# Designing a nanobody against a YdhG-like protein

The target is the YdhG-like domain-containing protein from *Aliicoccus persicus*.

Target sequence, possibly a single domain of the protein: MDINEYLDGYSETQQAFVQEIFDWISEKYPQLKQEVKWNQPMYTHEGTYIIAFSLSKAHMSVSPEFKGMDVFKDKIEAAGYTHSKMLFRIKYTDKVDYDLLSEMIEFNIEDKAGYTKFWRG

Starting nanobody, numbered sequentially along the chain: QVQLQESGGGLVQAGGSLRLSCAASERSDNIFIMGWFRQAPGREREFLAQIFWEDGFTYYAESVKDRTTISRDNAKNTVYLEMNNLNADDTGIYFCAALVLIEDEGGSMEEYWGQGTQVTVSS

A model of the two together, with the target as the first chain:
Amino acid sequence: MDINEYLDGYSETQQAFVQEIFDWISEKYPQLKQEVKWNQPMYTHEGTYIIAFSLSKAHMSVSPEFKGMDVFKDKIEAAGYTHSKMLFRIKYTDKVDYDLLSEMIEFNIEDKAGYTKFWRG
Amino acid sequence: QVQLQESGGGLVQAGGSLRLSCAASERSDNIFIMGWFRQAPGREREFLAQIFWEDGFTYYAESVKDRTTISRDNAKNTVYLEMNNLNADDTGIYFCAALVLIEDEGGSMEEYWGQGTQVTVSS
């Protein structure tokens, strides 16, 4: 349940990679709450889902919900990330596109303003 | 509406194994994740395992990863949980859950839960 407990199950490389990103999100977006749901570290705003992460051996998967994937598909591809319908993948050896992450987070905060359900719907 | 039906629970001896299955009531092309949770009496529901439906990646709670396997049958919209070397701490109600994308305007996500199946580990 705790983010630190979540990270303990992963290698030092995975922890360092992810912790840098999470520290950046927390600093830039202090209005977001960090929590773990569905075994996924995530950031929520006033109870609604904004962005979530899952760690595999070679990459971190990122999901800004389907609408975020749809809106940012071209930018995800231009950044060089593979993706599926619901998520995209940043390899631990890739550069992290923080501008793209900012656009996704800010899009969801604005698009879901006043939203009361956890999931978009 | 998707309905989830768990099966395979019951009484198991310590050191034994369980194999649970969970079938969705109808086919869905837009399952995002299916997974398993459990709840012991007086405790919070805890995550056990999940599978991301499109790419097949599996994830496990650290406490059970060494003895647990999640798998799926896409054709039957069915997920399976196998857990070995059971002990008394594994006693509880085991829940199947699914996150399903509804491709309406905006791309809605819906969360479905089964009724749960009891697993009891005897010493």

Every structure and binding effect here is computed rather than measured, so even the plausible ones remain predictions.

## Round 1

What happens with leucine in place of the binder's Phe32 (CDR1) and proline in place of Glu111 (CDR3)?

Prediction: The variant ranks lower than the starting design. Phe32 rests against the target's Met86, whereas leucine only grazes Leu87. Proline stays against the target's Trp38 but cannot make glutamate's hydrogen bonds to Trp38 and Trp119. The whole pose shifts, and either mutation could be responsible.

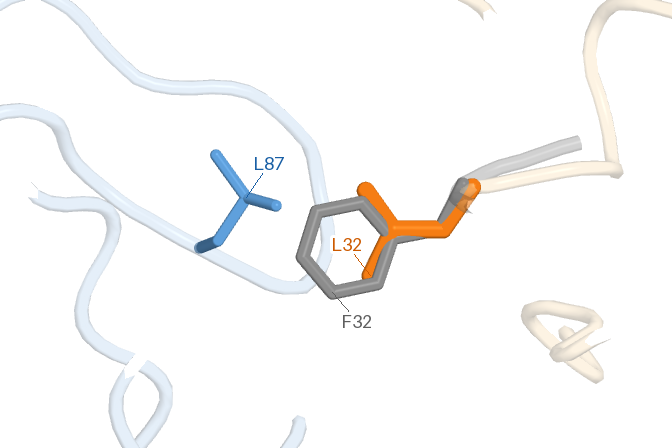
Leucine in place of Phe32 near the target's Leu87, with the old binder laid onto the new pose; close-ups show old side chains gray, new ones orange and target residues blue. These views use one predicted model apiece and draw its polar contacts as dashes; the text follows the consensus of the predictions, so the two can differ.

## Round 2

How about valine in place of the binder's Phe32, with threonine in place of Asp55 in CDR2?

Prediction: This is a far poorer predicted binder, with no reliable pose. The mutations remove both the ring that meets the target's Met86 and the charge that pairs with its Arg89. Either loss could matter.

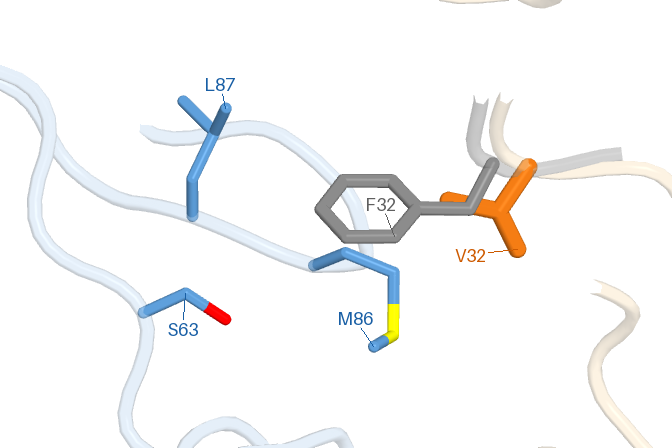
Valine in place of Phe32, with the target's Ser63, Met86 and Leu87.

## Round 3

What does isoleucine in place of the binder's Phe57, in CDR2, do?

Prediction: It ranks higher and becomes the best design so far. Phenylalanine lies against the target's His59, while isoleucine just brushes His59 and Ser56. The ring appears dispensable, though lighter contact does not itself explain the gain.

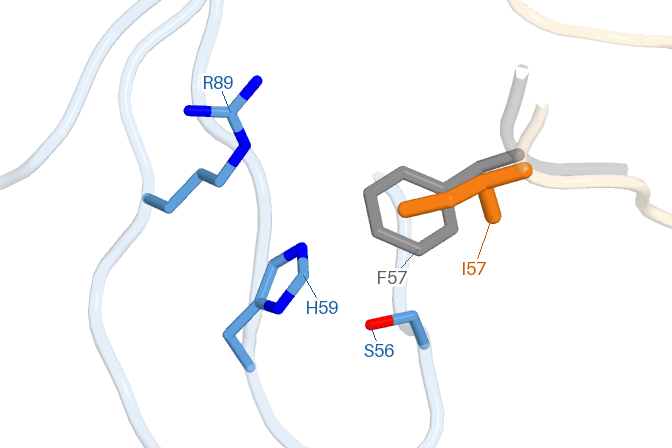
Isoleucine in place of Phe57, with the target's Ser56, His59 and Arg89.

## Round 4

What if the binder's CDR3 takes isoleucine in place of Gly106 and aspartate in place of Met109?

Prediction: The design ranks far lower, and its placement becomes uncertain. Gly106 only skims the target's Phe66 and Lys67, but Met109 nestles against Met86 and Trp119 and shares a backbone hydrogen bond with Arg120. A charge probably suits that greasy patch badly, although losing glycine's flexibility may also hurt.

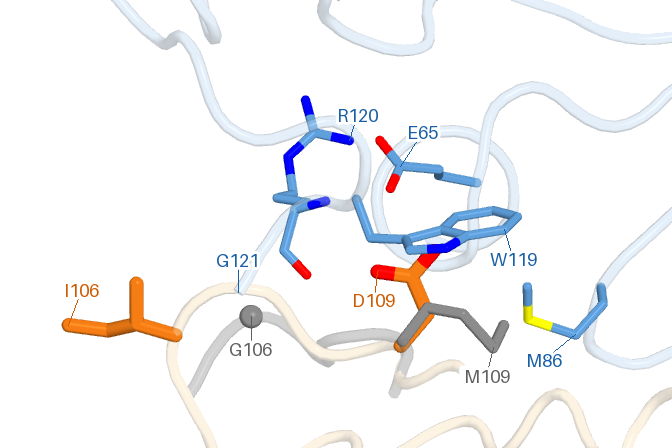
Aspartate in place of Met109 and isoleucine in place of Gly106, laid onto the earlier design's pose, with the target's Glu65, Met86, Trp119, Arg120 and Gly121.

## Round 5

And glutamine in place of the binder's Asp55, with glycine in place of Met109?

Prediction: The result is a much poorer predicted binder, again lacking a dependable pose. Neutral glutamine cannot form aspartate's salt bridge with the target's Arg89, and glycine has no side chain to cover Met86 and Trp119. The two effects cannot be separated.

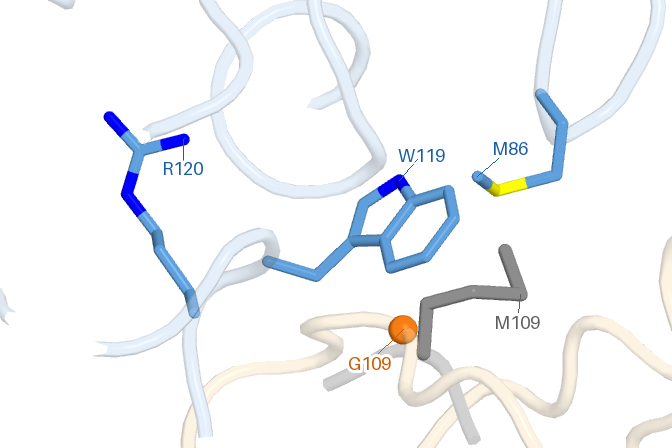
Glycine in place of Met109, with the target's Met86, Trp119 and Arg120.

## Round 6

How does the binder fare with methionine in place of Ile33 (CDR1) and alanine in place of Ser108 (CDR3)?

Prediction: It ranks lower than the best design so far. Methionine keeps isoleucine's contact with the target's Trp38 and reaches Gln40, while alanine sits against Gly121 as serine does. The cost may lie elsewhere: the binder's Leu99 leaves Trp38, and its Leu101 and Glu103 lose the target's Lys85.

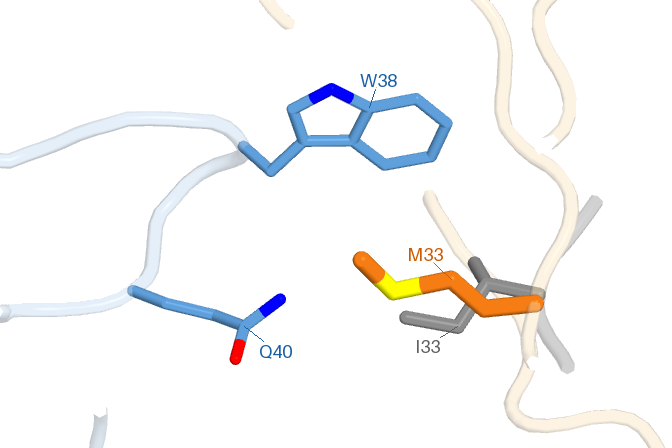
Methionine in place of Ile33, with the target's Trp38 and Gln40.

## Round 7

What does leucine in place of the binder's Phe32 do alone?

Prediction: The ranking drops far lower. Phenylalanine here contacts the target's Met86 and Leu87, and leucine trades Leu87 for Phe66. Meanwhile the binder's Leu99 loses Trp38, and its Leu101 loses Lys85 and Met86. This single mutation suggests that the broad, flat ring helps seat CDR3 in a way that a smaller hydrophobic group cannot.

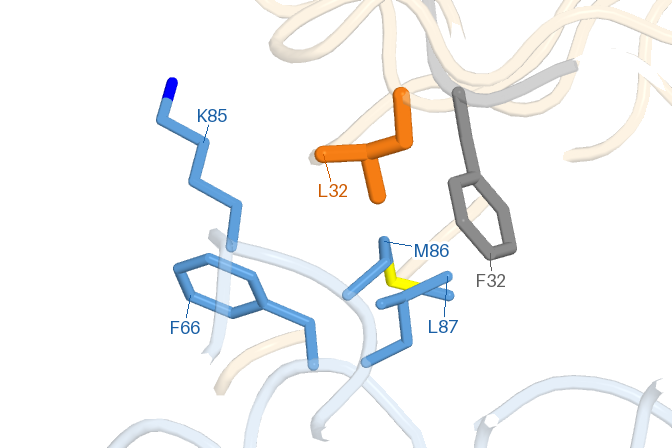
Leucine in place of Phe32, with the target's Phe66, Lys85, Met86 and Leu87.

## Round 8

What comes of glutamate in place of the binder's Asp55 and isoleucine in place of Leu99, in CDR3?

Prediction: The pair makes a better predicted binder, and both mutations carry forward. The longer acid gives up the salt bridge to the target's Arg89, instead hydrogen bonding to Ser84 and leaning on Leu87. Isoleucine keeps leucine's hydrophobic contacts with Trp38 and Trp119.

The binder's Tyr59 also gains a hydrogen bond to the target's Ser56, while its Glu103 loses the salt bridge to Lys85. Neither salt bridge seems essential, though the gain cannot be assigned to one mutation.

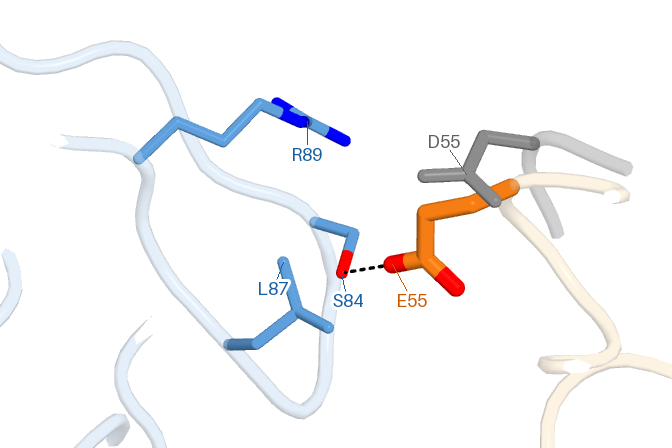
Glutamate in place of Asp55, with the target's Ser84, Leu87 and Arg89.

## Round 9

What about serine in place of the binder's Glu54 (CDR2) and arginine in place of Leu101 (CDR3)?

Prediction: This variant ranks much lower and cannot be placed with confidence. Glu54 lies against the target's Ser84 and hydrogen bonds to the Lys85 backbone, which serine may be too short to reach. Arginine brings a charge to where leucine meets the nonpolar Phe66 and Met86. Both are plausible costs.

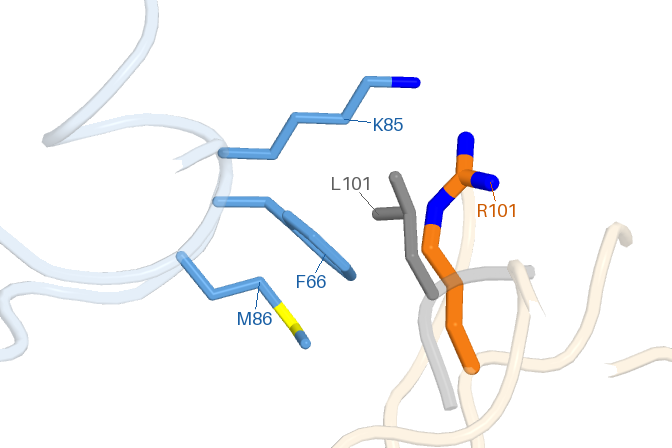
Arginine in place of Leu101, with the target's Phe66, Lys85 and Met86.

## Round 10

Suppose the binder has leucine in place of Gly35 (CDR1) and valine in place of Ile99?

Prediction: It is a poorer predicted binder. Leucine presses on the target's Trp38, which glycine hardly reaches, and valine retains contact with Trp38 and Trp119. However, the binder's Phe47, Phe52 and Tyr59 lose packing against the target's Asn39, Leu87 and Leu55, respectively. Redistributing bulk around Trp38 may unsettle the wider fit.

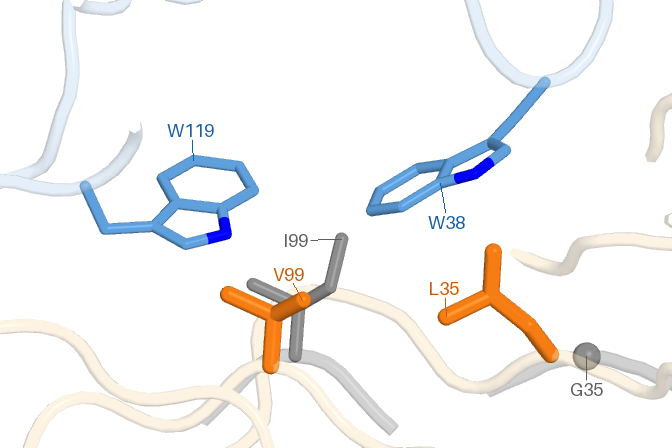
Valine in place of Ile99 and leucine in place of Gly35, with the target's Trp38 and Trp119.

## Round 11

What follows from isoleucine in place of the binder's Phe32 and phenylalanine in place of Tyr59, in CDR2?

Prediction: The design ranks far lower. Isoleucine keeps the target's Met86 and adds Lys85, but the binder's Leu101 loses Met86. Without tyrosine's hydroxyl, position 59 still meets the target's Ser54 but no longer hydrogen bonds to Ser56 or the Leu55 backbone. Given round 7, losing the Phe32 ring might be enough to explain the drop.

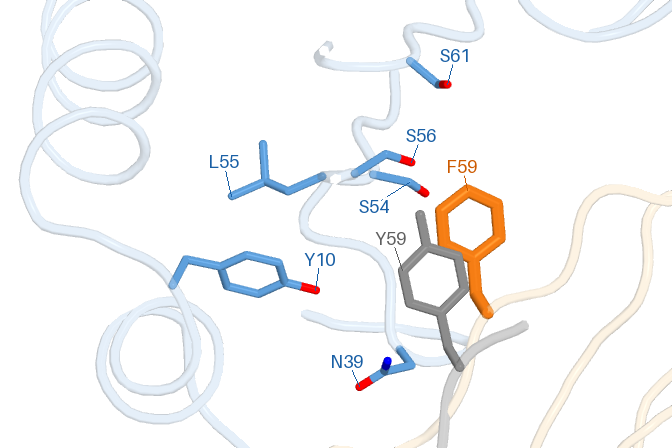
Phenylalanine in place of Tyr59, with the target's Tyr10, Asn39, Ser54, Leu55, Ser56 and Ser61.

## Round 12

How do valine in place of the binder's Tyr59 and leucine in place of Gly107, in CDR3, perform?

Prediction: Together they give a far poorer predicted binder. Valine abandons tyrosine's contacts with the target's Ser54, Leu55 and Ser56 and rests on Asn39, offering that polar side chain no hydrogen bond. Leucine turns glycine's faint contacts into packing against Phe66, Lys67 and Asp70, but may restrict the loop.

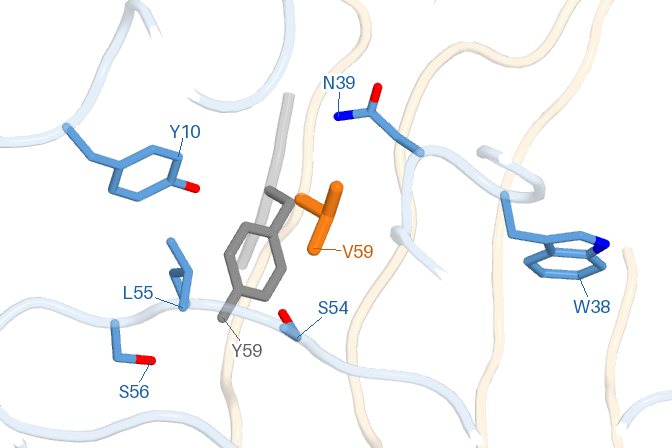
Valine in place of Tyr59, with the target's Tyr10, Trp38, Asn39, Ser54, Leu55 and Ser56.

## Round 13

What happens with methionine in place of the binder's Ile33 and serine in place of Tyr59?

Prediction: This ranks higher, and both mutations join the best design so far. Methionine extends isoleucine's contact with the target's Trp38 to Trp119, which the binder's Phe32 now meets too. Serine exchanges tyrosine's contacts for a hydrogen bond to the target's Asn39. These gains may offset the binder's Glu111 losing Trp38.

Met33 also appears in the lower-ranking variant of round 6, where it reaches the target's Gln40 instead of Trp119. Its value may depend on its neighbors, or serine may supply the gain.

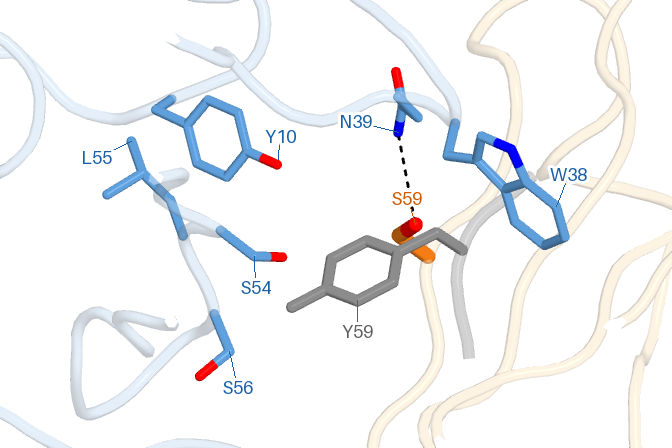
Serine in place of Tyr59, with the target's Tyr10, Trp38, Asn39, Ser54, Leu55 and Ser56.

## Round 14

What if the binder's CDR3 has methionine in place of Gly106 and threonine in place of Ser108?

Prediction: The ranking is about the same, and neither mutation is kept. Like glycine, methionine only skims the target's Lys67 and Arg120. Threonine sits more snugly against Gly121 than serine does. These positions seem peripheral enough to tolerate some extra bulk.

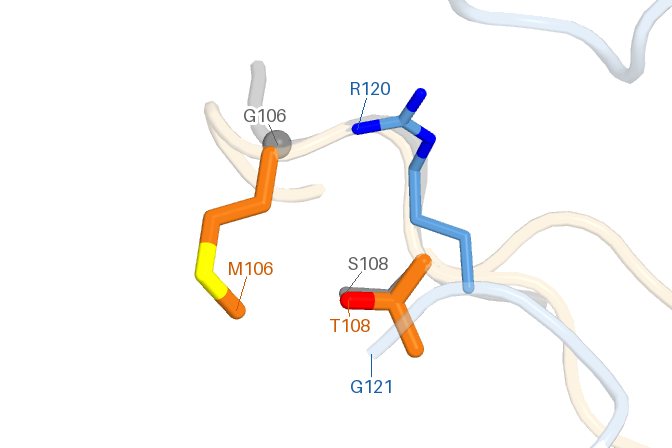
Threonine in place of Ser108 and methionine in place of Gly106, with the target's Arg120 and Gly121.

## Round 15

How about asparagine in place of the binder's Phe32 and isoleucine in place of Glu111?

Prediction: The variant ranks far lower, with no trustworthy pose. A small polar group replaces the ring against the target's Met86 and Trp119, and isoleucine cannot supply glutamate's hydrogen bond to Trp119. Both changes probably fit this patch poorly.

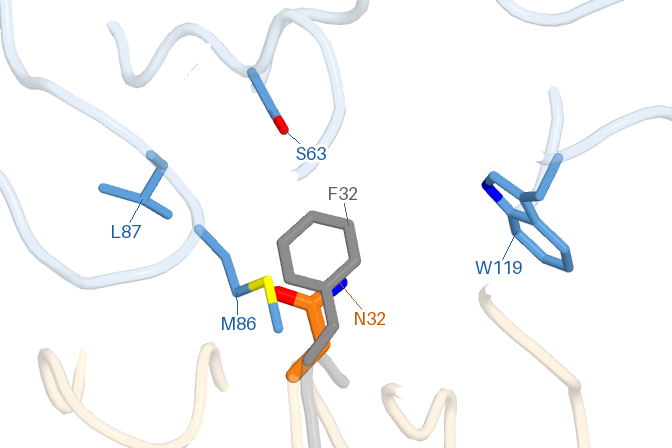
Asparagine in place of Phe32, with the target's Ser63, Met86, Leu87 and Trp119.

## Round 16

What is the effect of glutamate in place of the binder's Phe52, in CDR2?

Prediction: It makes a much poorer predicted binder. Phenylalanine spans the target's Gln40, Ser54 and Leu87, while glutamate keeps only Leu87. The binder's Glu55 swaps Ser84 for a salt bridge with Arg89, and its Met33 loses Trp119. The new charge pair apparently cannot make up for the missing ring and an acid beside nonpolar Leu87.

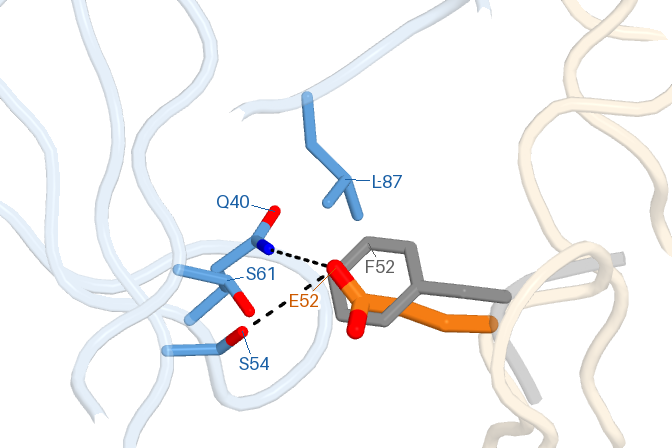
Glutamate in place of Phe52, with the target's Gln40, Ser54, Ser61 and Leu87.

## Round 17

Where do tyrosine in place of the binder's Asn30 (CDR1) and threonine in place of Ser59 leave the design?

Prediction: It ranks roughly level, so the best design so far stays. Tyrosine replaces asparagine's hydrogen bond to the target's Lys85 with packing against Lys85 and Met86, and the binder's Asp104 gains a salt bridge to Lys85. Threonine loses serine's hydrogen bond to Asn39, merely brushing it. The gains and losses may cancel.

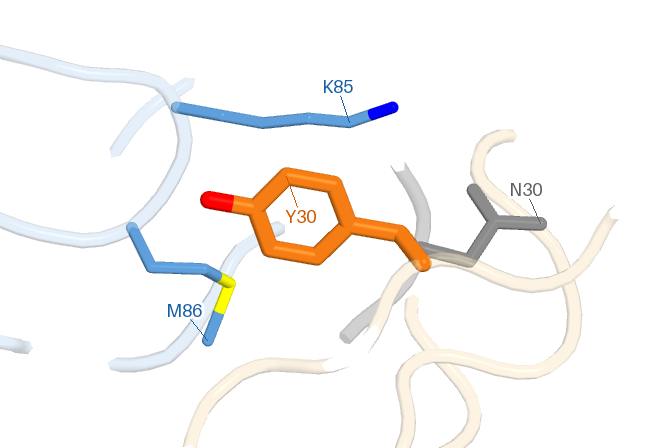
Tyrosine in place of Asn30, with the target's Lys85 and Met86.

## Round 18

What does leucine in place of the binder's Phe52 do?

Prediction: It ranks lower. Like glutamate, leucine keeps the target's Leu87 but loses Gln40 and Ser54, and the binder's Met33 again leaves Trp119. The milder drop suggests that staying hydrophobic helps, while the ring's reach still matters.

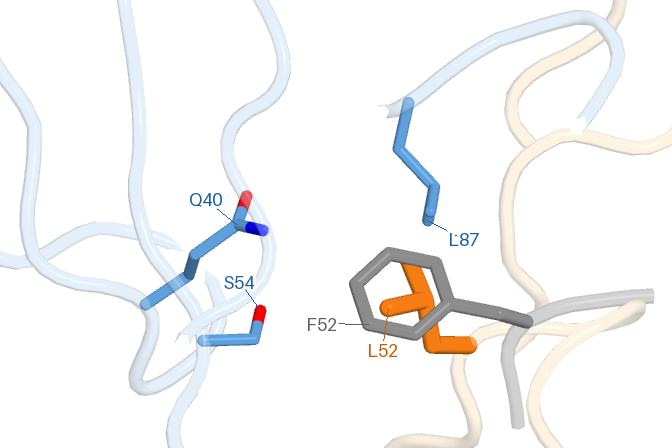
Leucine in place of Phe52, with the target's Gln40, Ser54 and Leu87.

## What this target wants

The best design overall comes from round 13. With Met33, Glu55, Ile57, Ser59 and Ile99, it is a far better predicted binder than the start, and its interface is modelled with confidence.

Final sequence: QVQLQESGGGLVQAGGSLRLSCAASERSDNIFMMGWFRQAPGREREFLAQIFWEEGITSYAESVKDRTTISRDNAKNTVYLEMNNLNADDTGIYFCAAIVLIEDEGGSMEEYWGQGTQVTVSS

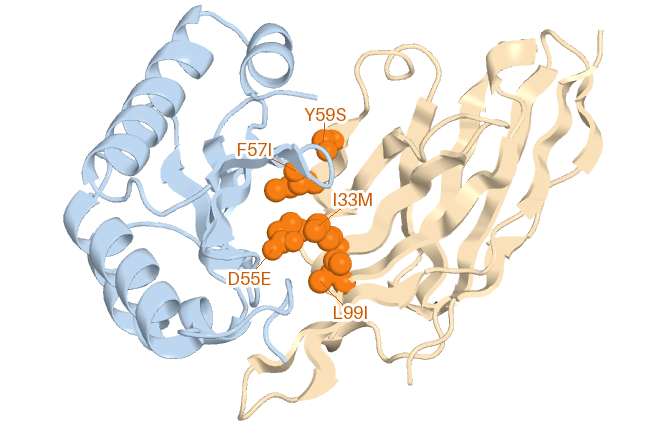
The final complex, with the target pale blue, the binder pale orange and side chains that differ from the start as orange spheres.

The predictions favor hydrophobic cover for the target's Trp38, Trp119, Met86, Phe66 and Leu87. The binder's Met33 and Ile99 meet both tryptophans, with Ala97 and the framework's Phe37 and Phe47 also surrounding Trp38. Leu101 covers Phe66 and Met86, and Met109 lies against Trp119. The clearest preferences, each supported by single mutations, are for the binder's aromatic Phe32 against Met86 and Trp119, and its Phe52 across Gln40, Ser54 and Leu87.

Around that core, the favored design supplies hydrogen bonds: binder Glu54 to the target's Lys85 backbone, Glu55 to Ser84, Ser59 to Asn39 and Glu111 to Trp119. Evidence for these comes only from paired mutations. Binder position 57 does better with isoleucine than phenylalanine, and positions 30, 106 and 108 appear to have some latitude.

The predictions argue against shrinking Phe32 or Phe52 and, more tentatively, against crowding position 35 or putting charges at 101 and 109. A new salt bridge or extra contact at the edge is unlikely to repay disturbing the hydrophobic core.